# Designing a minibinder against an IS200-like transposase domain

A tyrosine on a β-strand is the landmark of this site, an aromatic ring set among small and hydrophobic residues, with histidines and arginines nearby. The target is a transposase IS200-like domain-containing protein from Gammaproteobacteria, and the sequence shown may be just one domain of it. The binder has 63 residues. All structures and binding effects described here are computed, and none is measured.

Target sequence: MATPRHKLVDEEHAACYHVTSRCVRRAWLCGYDPFTRRNYSYRRRWLVERMKRLARCFAVEIFGYAVMSNHFHLVLRYDPKACESWTDEEVARRWFEAFPPREDGRPSEQRDAEARELLMDDPERLARARRTLGSLSHFMKHLQITSPCQATTFSIRYCFS

Starting binder: QVIFGLFGSKEEAIEMLKNVKKHFKKLKSPSERKNLIKLIIEMVSIAFGDSEEIKKAILKVFQ

Co-folded model of the target and the binder:
């Protein structure tokens, strides 16, 4: 029986992991798709840019990645307690970089500042944001939400201390 | 932060490993460094297949 992901992740110590995510229903992540006869290589760049953006915000460091036609791999370091050291201002900065309020593509410095102030004035939302950004499972979830892939397995390796 | 990316060729992978060496020194534990090398080799083997050339190149970067 497969071990659930949360049982393989050390939530007390920083460690390195090899993580995978595979497309469901034969979806093609990137490269030439022989079934549709279309080239999806542009999705690789999109996925890599999303990885980079989320890694600047979440409590992970990506050491390496491999993007295949129907799945991807990451080697990352996850520190479950890194978020405890962030100030509230840092949490808010990371939150809105990860989840910009201007997803319609119309940036506004005033709108961004107002959203940040509203978050800063809401201790419960701020605590939830801190917990989300400090979670490997949420990192993987949000990496996959706008992708044709869903996580089906993880390959987990603990770093020895 | 993203330190190392694989997506094209062995040559691109080896070139990108140069950046990993810099950040590798931040890991003070010899066991943590050894484990990270093992994970990187595993990922590269999946991407390009087993190859002594690639394994040697990775180990040379981390010497």
């Amino acid at each position: 029986m497969a071990t659930p992901r949360h049982k393989l992740v050390d939530e007390e110590h920083a460690a390195c992991y090899h993580v995978t995510s595979r497309c469901v229903r034969r979806a093609w992540l990137c490269g030439y798709d022989p079934f549709t006869r279309r080239n999806y290589s542009y999705r690789r760049r999109w996925l890599v840019e999303r990885m980079k953006r989320l890694a600047r915000c979440f409590a992970v460091e990506i050491f390496g990645y491999a993007v295949m036609s129907n799945h991807f791999h990451l080697v990352l370091r996850y520190d479950p307690k890194a978020c405890e050291s962030w100030t509230d201002e840092e949490v808010a900065r990371r939150w809105f970089e990860a989840f910009p309020p201007r997803e319609d593509g119309r940036p506004s410095e005033q709108r961004d500042a107002e959203a940040r102030e509203l978050l800063m004035d809401d201790p419960e939302r701020l605590a939830r944001a801190r917990r989300t950004l400090g979670s490997l499972s949420h990192f993987m979830k949000h990496l996959q939400i706008t992708s044709p892939c869903q996580a089906t397995t993880f390959s987990i390796r603990y770093c020895f201390s | 932060q993203v330190i190392f990316g694989l997506f094209g060729s062995k040559e691109e992978a080896i070139e990108m490993l140069k950046n990993v060496k810099k950040h590798f020194k931040k890991l003070k534990s010899p066991s943590e460094r050894k484990n990270l090398i093992k994970l990187i080799i595993e990922m590269v083997s999946i991407a390009f297949g087993d190859s002594e050339e690639i394994k040697k190149a990775i180990l040379k970067v981390f010497q």

That tyrosine is the target's Y65. At the start, binder residues V2 and F7 lean on it from the N-terminal segment, while the binder's second helix lies across target residues C16, Y17, H18, H73 and V75. Each candidate makes substitutions in the best binder so far, which I call the reference, and is compared with it.

## The second helix and the target's sheet

The first candidate is L39->F, in the middle of the second helix, where the leucine rests against target C16, Y17 and V75. It is predicted to be severely damaging. No reliable bound arrangement emerges, so there are no new contacts to inspect. A rigid aromatic ring may simply be too bulky for the space.

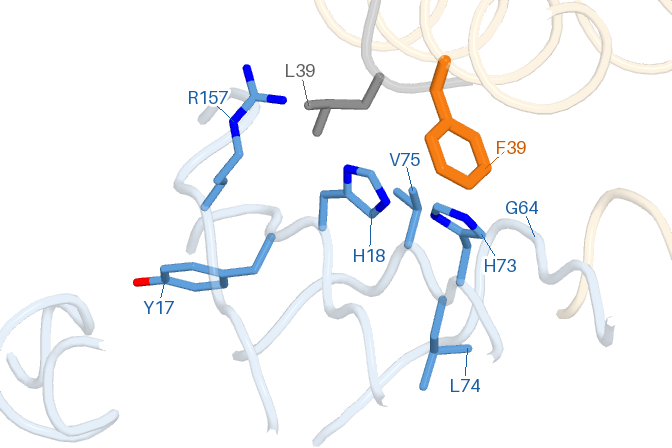
L39->F near target Y17, H18 and V75, with the old side chain in gray, the new one in orange and target residues in blue. Throughout, dashed lines are the polar contacts of just the one model drawn; only those that persist from model to model count as bonds in the text.

One turn earlier, N35->S replaces an asparagine that only grazes target C16, C159 and F160. This candidate is predicted to bind better and becomes the reference. The serine makes only light contact too, with target R157, Y158 and C159. Elsewhere, binder F24 gains contact with target F63, M43 with H18, and F48 with M68, while binder E42 loses its hydrogen bond to H18. The smaller side chain perhaps lets the whole binder settle more closely.

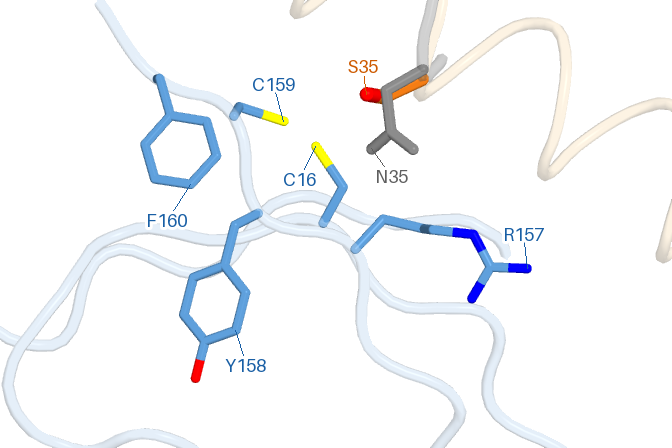
N35->S beside target C16, R157, Y158, C159 and F160.

Next comes E42->S + I46->A, further along the helix. The glutamate forms a salt bridge with target R157, and the isoleucine sits against target H73. The pair is expected to help, and both substitutions carry forward. S42 hydrogen-bonds to target H18, while A46 just brushes H18 and H73. Shorter side chains may suit the space around these histidines, even at the price of a salt bridge, but neither substitution can be credited separately.

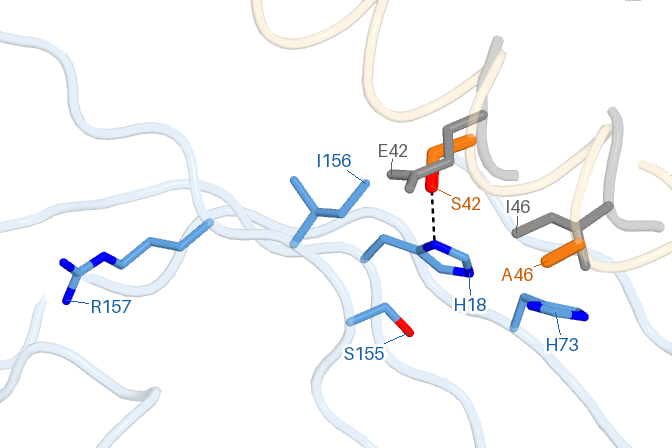
E42->S + I46->A with target H18, H73 and R157.

In K38->S + L39->V, the outgoing lysine lies against target Y158, and the leucine now touches target C16, Y17, H18, V75, I156 and Y158. The prediction is for much worse binding, and the complex has no dependable pose. Valine is shorter than leucine and less at home in a helix, which makes it a plausible culprit, although the loss of the lysine could contribute.

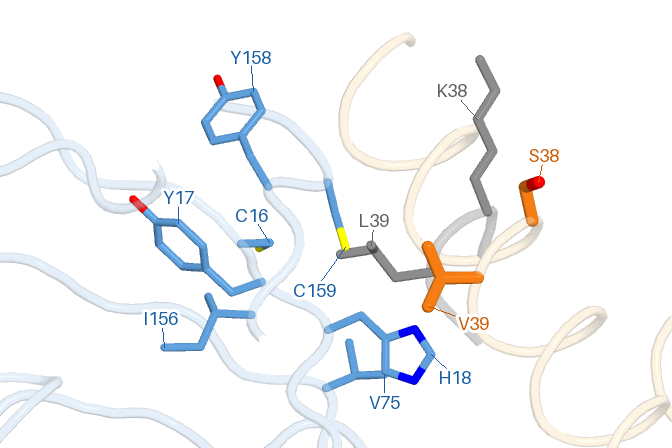
K38->S + L39->V with target C16, Y17, H18, V75 and Y158.

## The N-terminal segment and the hydrophobic face

I3->D alters the N-terminal loop, where the isoleucine contacts target K52, I62 and Y65. It is expected to hurt badly. The aspartate finds no lasting partner and the binder shifts, with S35 and L39 meeting target C159 and F7 leaving target V48. A short, charged side chain is probably a poor replacement on this largely nonpolar patch, even with a lysine nearby.

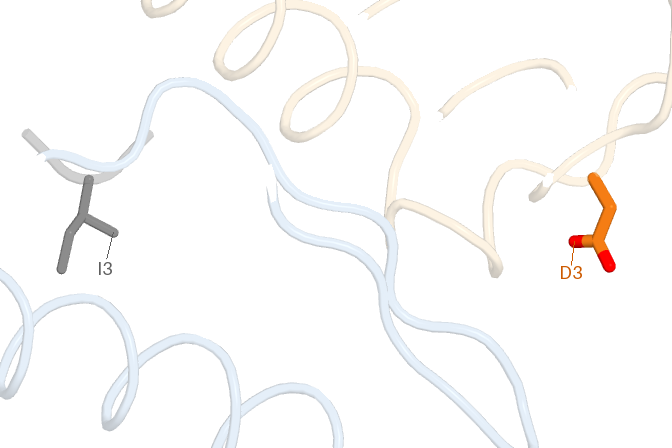
I3->D, with the old binder laid onto the new pose and no target residue close enough to be drawn.

Binder M43 reaches from the second helix to target H18, G64, Y65, A66, H73 and V75. With M43->L, the candidate is predicted to bind far worse. Leucine keeps those neighbors apart from H18, and binder F4 picks up target G64. However, binder L6 loses both its contact with target A66 and its backbone hydrogen bond to V67, and F7 loses V48. My inference is that the slender methionine fits a space where a branched side chain disturbs the neighboring binder strand.

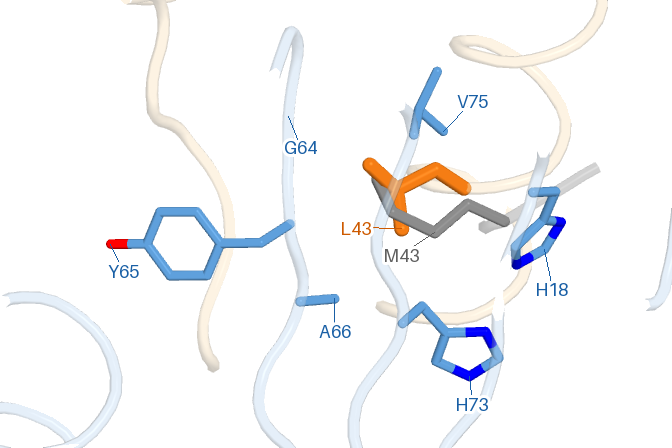
M43->L among target H18, G64, Y65, A66, H73 and V75.

At the end of the second helix, F48->M replaces a ring that rests on target M68. This substitution is predicted to be highly damaging. The new methionine has no consistent contact with the target. Aromatic rings often pair well with methionine side chains, and a flexible chain apparently cannot offer the same surface here.

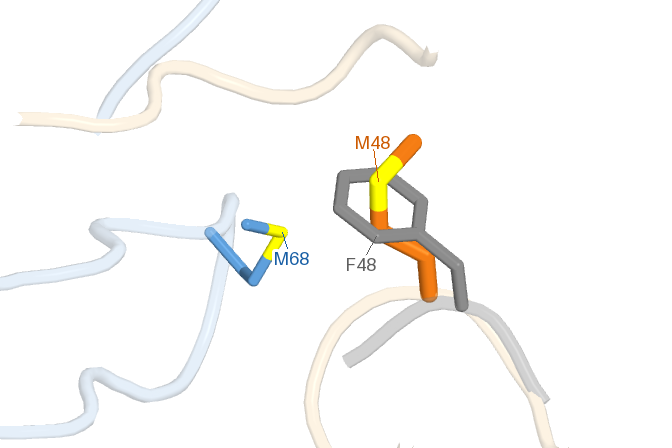
F48->M next to target M68.

F24->M makes the same exchange in the first helix, where the phenylalanine meets target F63. Binding is predicted to be worse, though the drop is smaller than at position 48. Again the methionine fails to stay on the target, so the likely cost is the lost contact between aromatic rings.

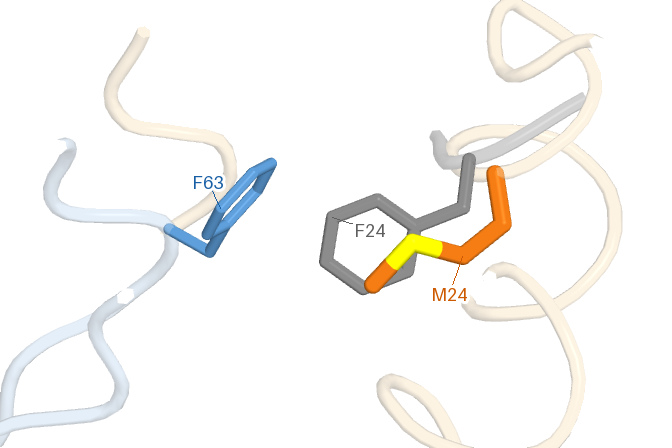
F24->M next to target F63.

G5->R + K38->Q combines a substitution in the binder's short strand, where glycine skims target Y65, with one at the lysine lying on target Y158. Together they are expected to hurt a great deal. R5 does settle against Y65, while Q38 holds no stable contact. The arginine might crowd the strand, or the loss at Y158 might matter, and this candidate cannot separate those explanations.

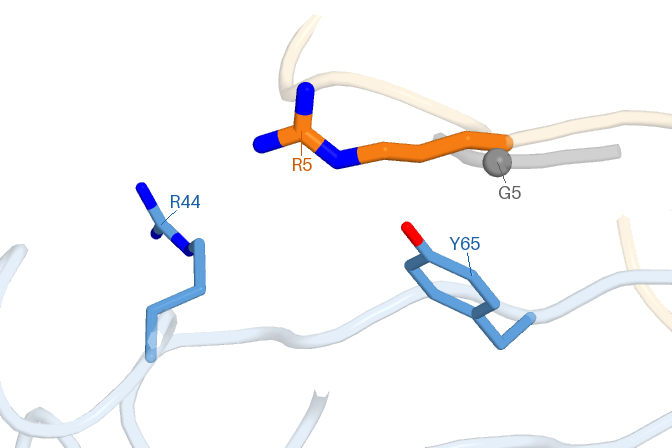
G5->R with target R44 and Y65.

L6->Q + L36->P again involves both strand and helix. L6 forms backbone hydrogen bonds with target Y65 and V67 and touches A66, while L36 lies on target C16 and F63. Far worse binding is predicted. Q6 contacts Y65 and A66 but lacks those backbone bonds, P36 keeps the leucine's neighbors, and binder F4 gains target F63. Either disrupted strand pairing or a proline distorting the helix could account for the loss.

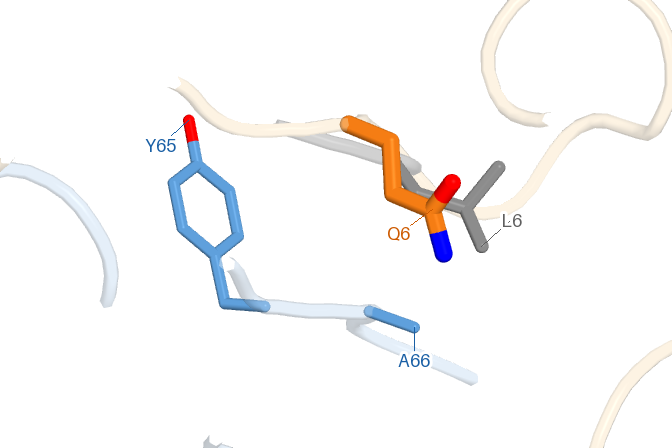
L6->Q with target Y65 and A66.

## Along the second helix and out to the N-terminal loop

A47->S adds a hydroxyl to an alanine that sits against target M68. This is predicted to be strongly damaging. Serine still touches M68, so the contacts do not explain the result. A polar group may be costly in this nonpolar spot, and serine also favors a helix less than alanine does.

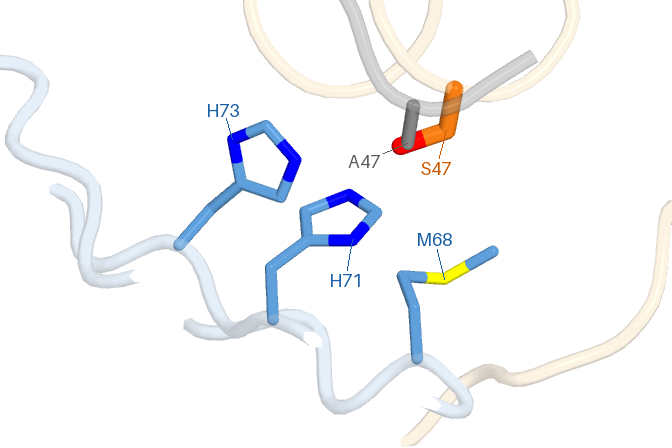
A47->S near target M68, H71 and H73.

L39->M returns to the leucine surrounded by target C16, Y17, H18, V75, I156 and Y158. The candidate is predicted to bind much worse. Methionine retains only C16, Y17 and V75, and binder S42 loses its hydrogen bond to H18. Taken with the phenylalanine and valine results, this suggests that the position depends on leucine's shape as well as its hydrophobicity.

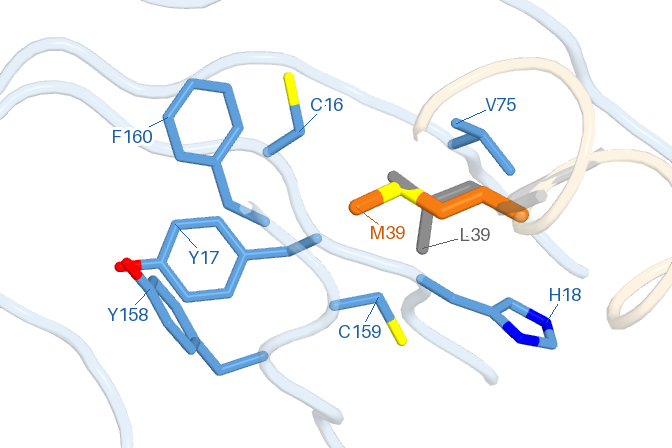
L39->M with target C16, Y17, H18, V75 and Y158.

Next door, I40->T replaces an isoleucine in contact with target V75. The substitution is predicted to be advantageous and joins the reference. Threonine only grazes V75, while binder F4 gains target G64, binder M43 gives it up, and binder E32 reaches target C16. The smaller side chain may leave room for its neighbors to rearrange, though the contacts offer no firm explanation.

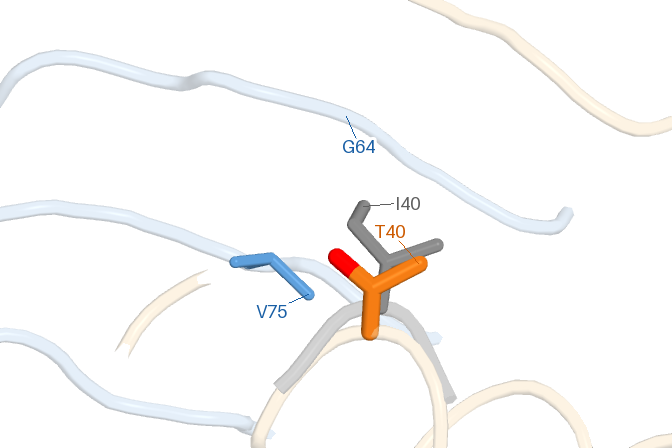
I40->T near target G64 and V75.

K38->D reverses the charge of a lysine that, in this reference, has no persistent target contact. It is predicted to be tolerated, with little change, and the reference stays as it is. The aspartate also stays clear of the target. This hints that the substitutions at 39 and 5 drove the earlier paired losses, but the lysine was touching target Y158 then, so the comparison is imperfect.

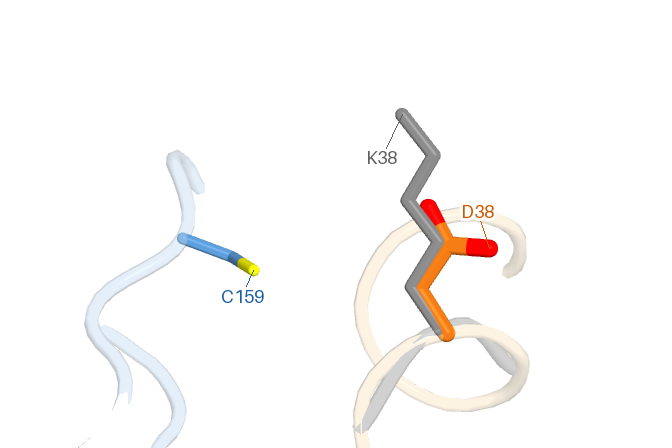
K38->D near target C159.

In the N-terminal loop, V2->Y replaces a valine that contacts target K52, I62 and Y65 and forms a backbone hydrogen bond with I62. Predicted binding is about the same, so the valine is kept. The tyrosine lies against target E61 instead, and binder M43 regains target G64. Being so near the chain end probably lets this residue trade one set of neighbors for another.

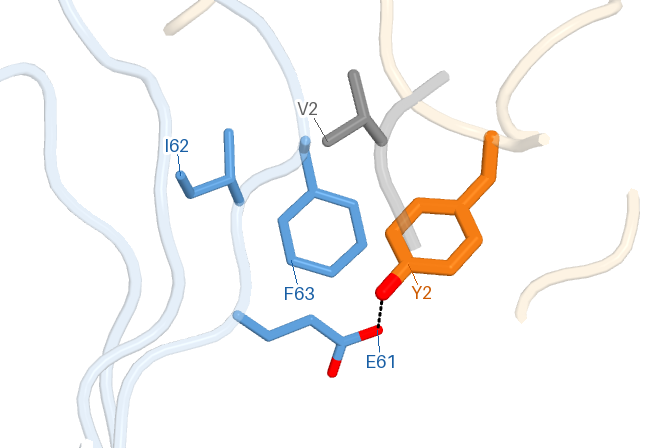
V2->Y with target E61, I62 and F63, the old binder laid onto the new pose.

L39->E puts a charge where leucine now contacts target C16, Y17, H18, V75 and Y158. It is expected to hurt severely. The glutamate touches Y17 and H18 and hydrogen-bonds to the H18 backbone, but the binder shifts. Binder H23, E32 and M43 pick up contacts with target F63, R77 and G64, respectively, while binder V2, I3 and F4 lose backbone hydrogen bonds to target I62 and F63. The new polar contact seems poor compensation for losing leucine's fit and part of the strand pairing.

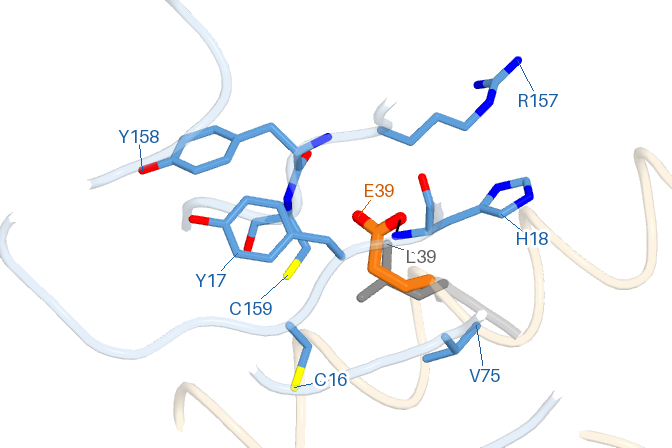
L39->E with target C16, Y17, H18, V75 and Y158.

## What this target wants from a binder

The best design carries N35->S + I40->T + E42->S + I46->A. It is predicted to bind far better than the starting binder, and its interface is modelled with confidence.

Final binder: QVIFGLFGSKEEAIEMLKNVKKHFKKLKSPSERKSLIKLTISMVSAAFGDSEEIKKAILKVFQ

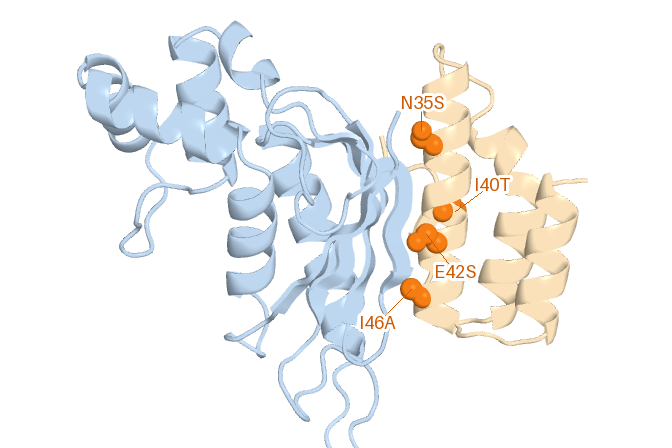
The whole final complex, with the target in pale blue, the binder in pale orange and side chains that differ from the start as orange spheres.

The predictions favor a binder that pairs its backbone with the target strand around Y65 and covers the adjoining sheet with a helix. Binder V2, I3, F4 and L6 supply backbone hydrogen bonds to target I62, F63, Y65 and V67, and binder F7 rests on target R44, V48, Y65 and V67. Position 3 does better with isoleucine than with aspartate.

On the second helix, the favored side chains are leucine at 39, against target C16, Y17, H18, V75 and Y158, and methionine at 43, over target A66, H73 and V75. Target M68 is best met by alanine at 47 and phenylalanine at 48, and target F63 by phenylalanine at 24. Binder L36 and the salt bridge from binder E32 to target R77 complete the interface, though neither is tested alone.

Around these anchors, the predictions prefer smaller residues: serine at 35, threonine at 40, and the combination of serine at 42, bonded to target H18, with alanine at 46. Positions 2 and 38 have some freedom. They argue against charge at 3 or 39, a hydroxyl at 47 and changes that loosen the strand pairing, and even seemingly conservative hydrophobic swaps at 24, 39, 43 and 48 are predicted to weaken binding.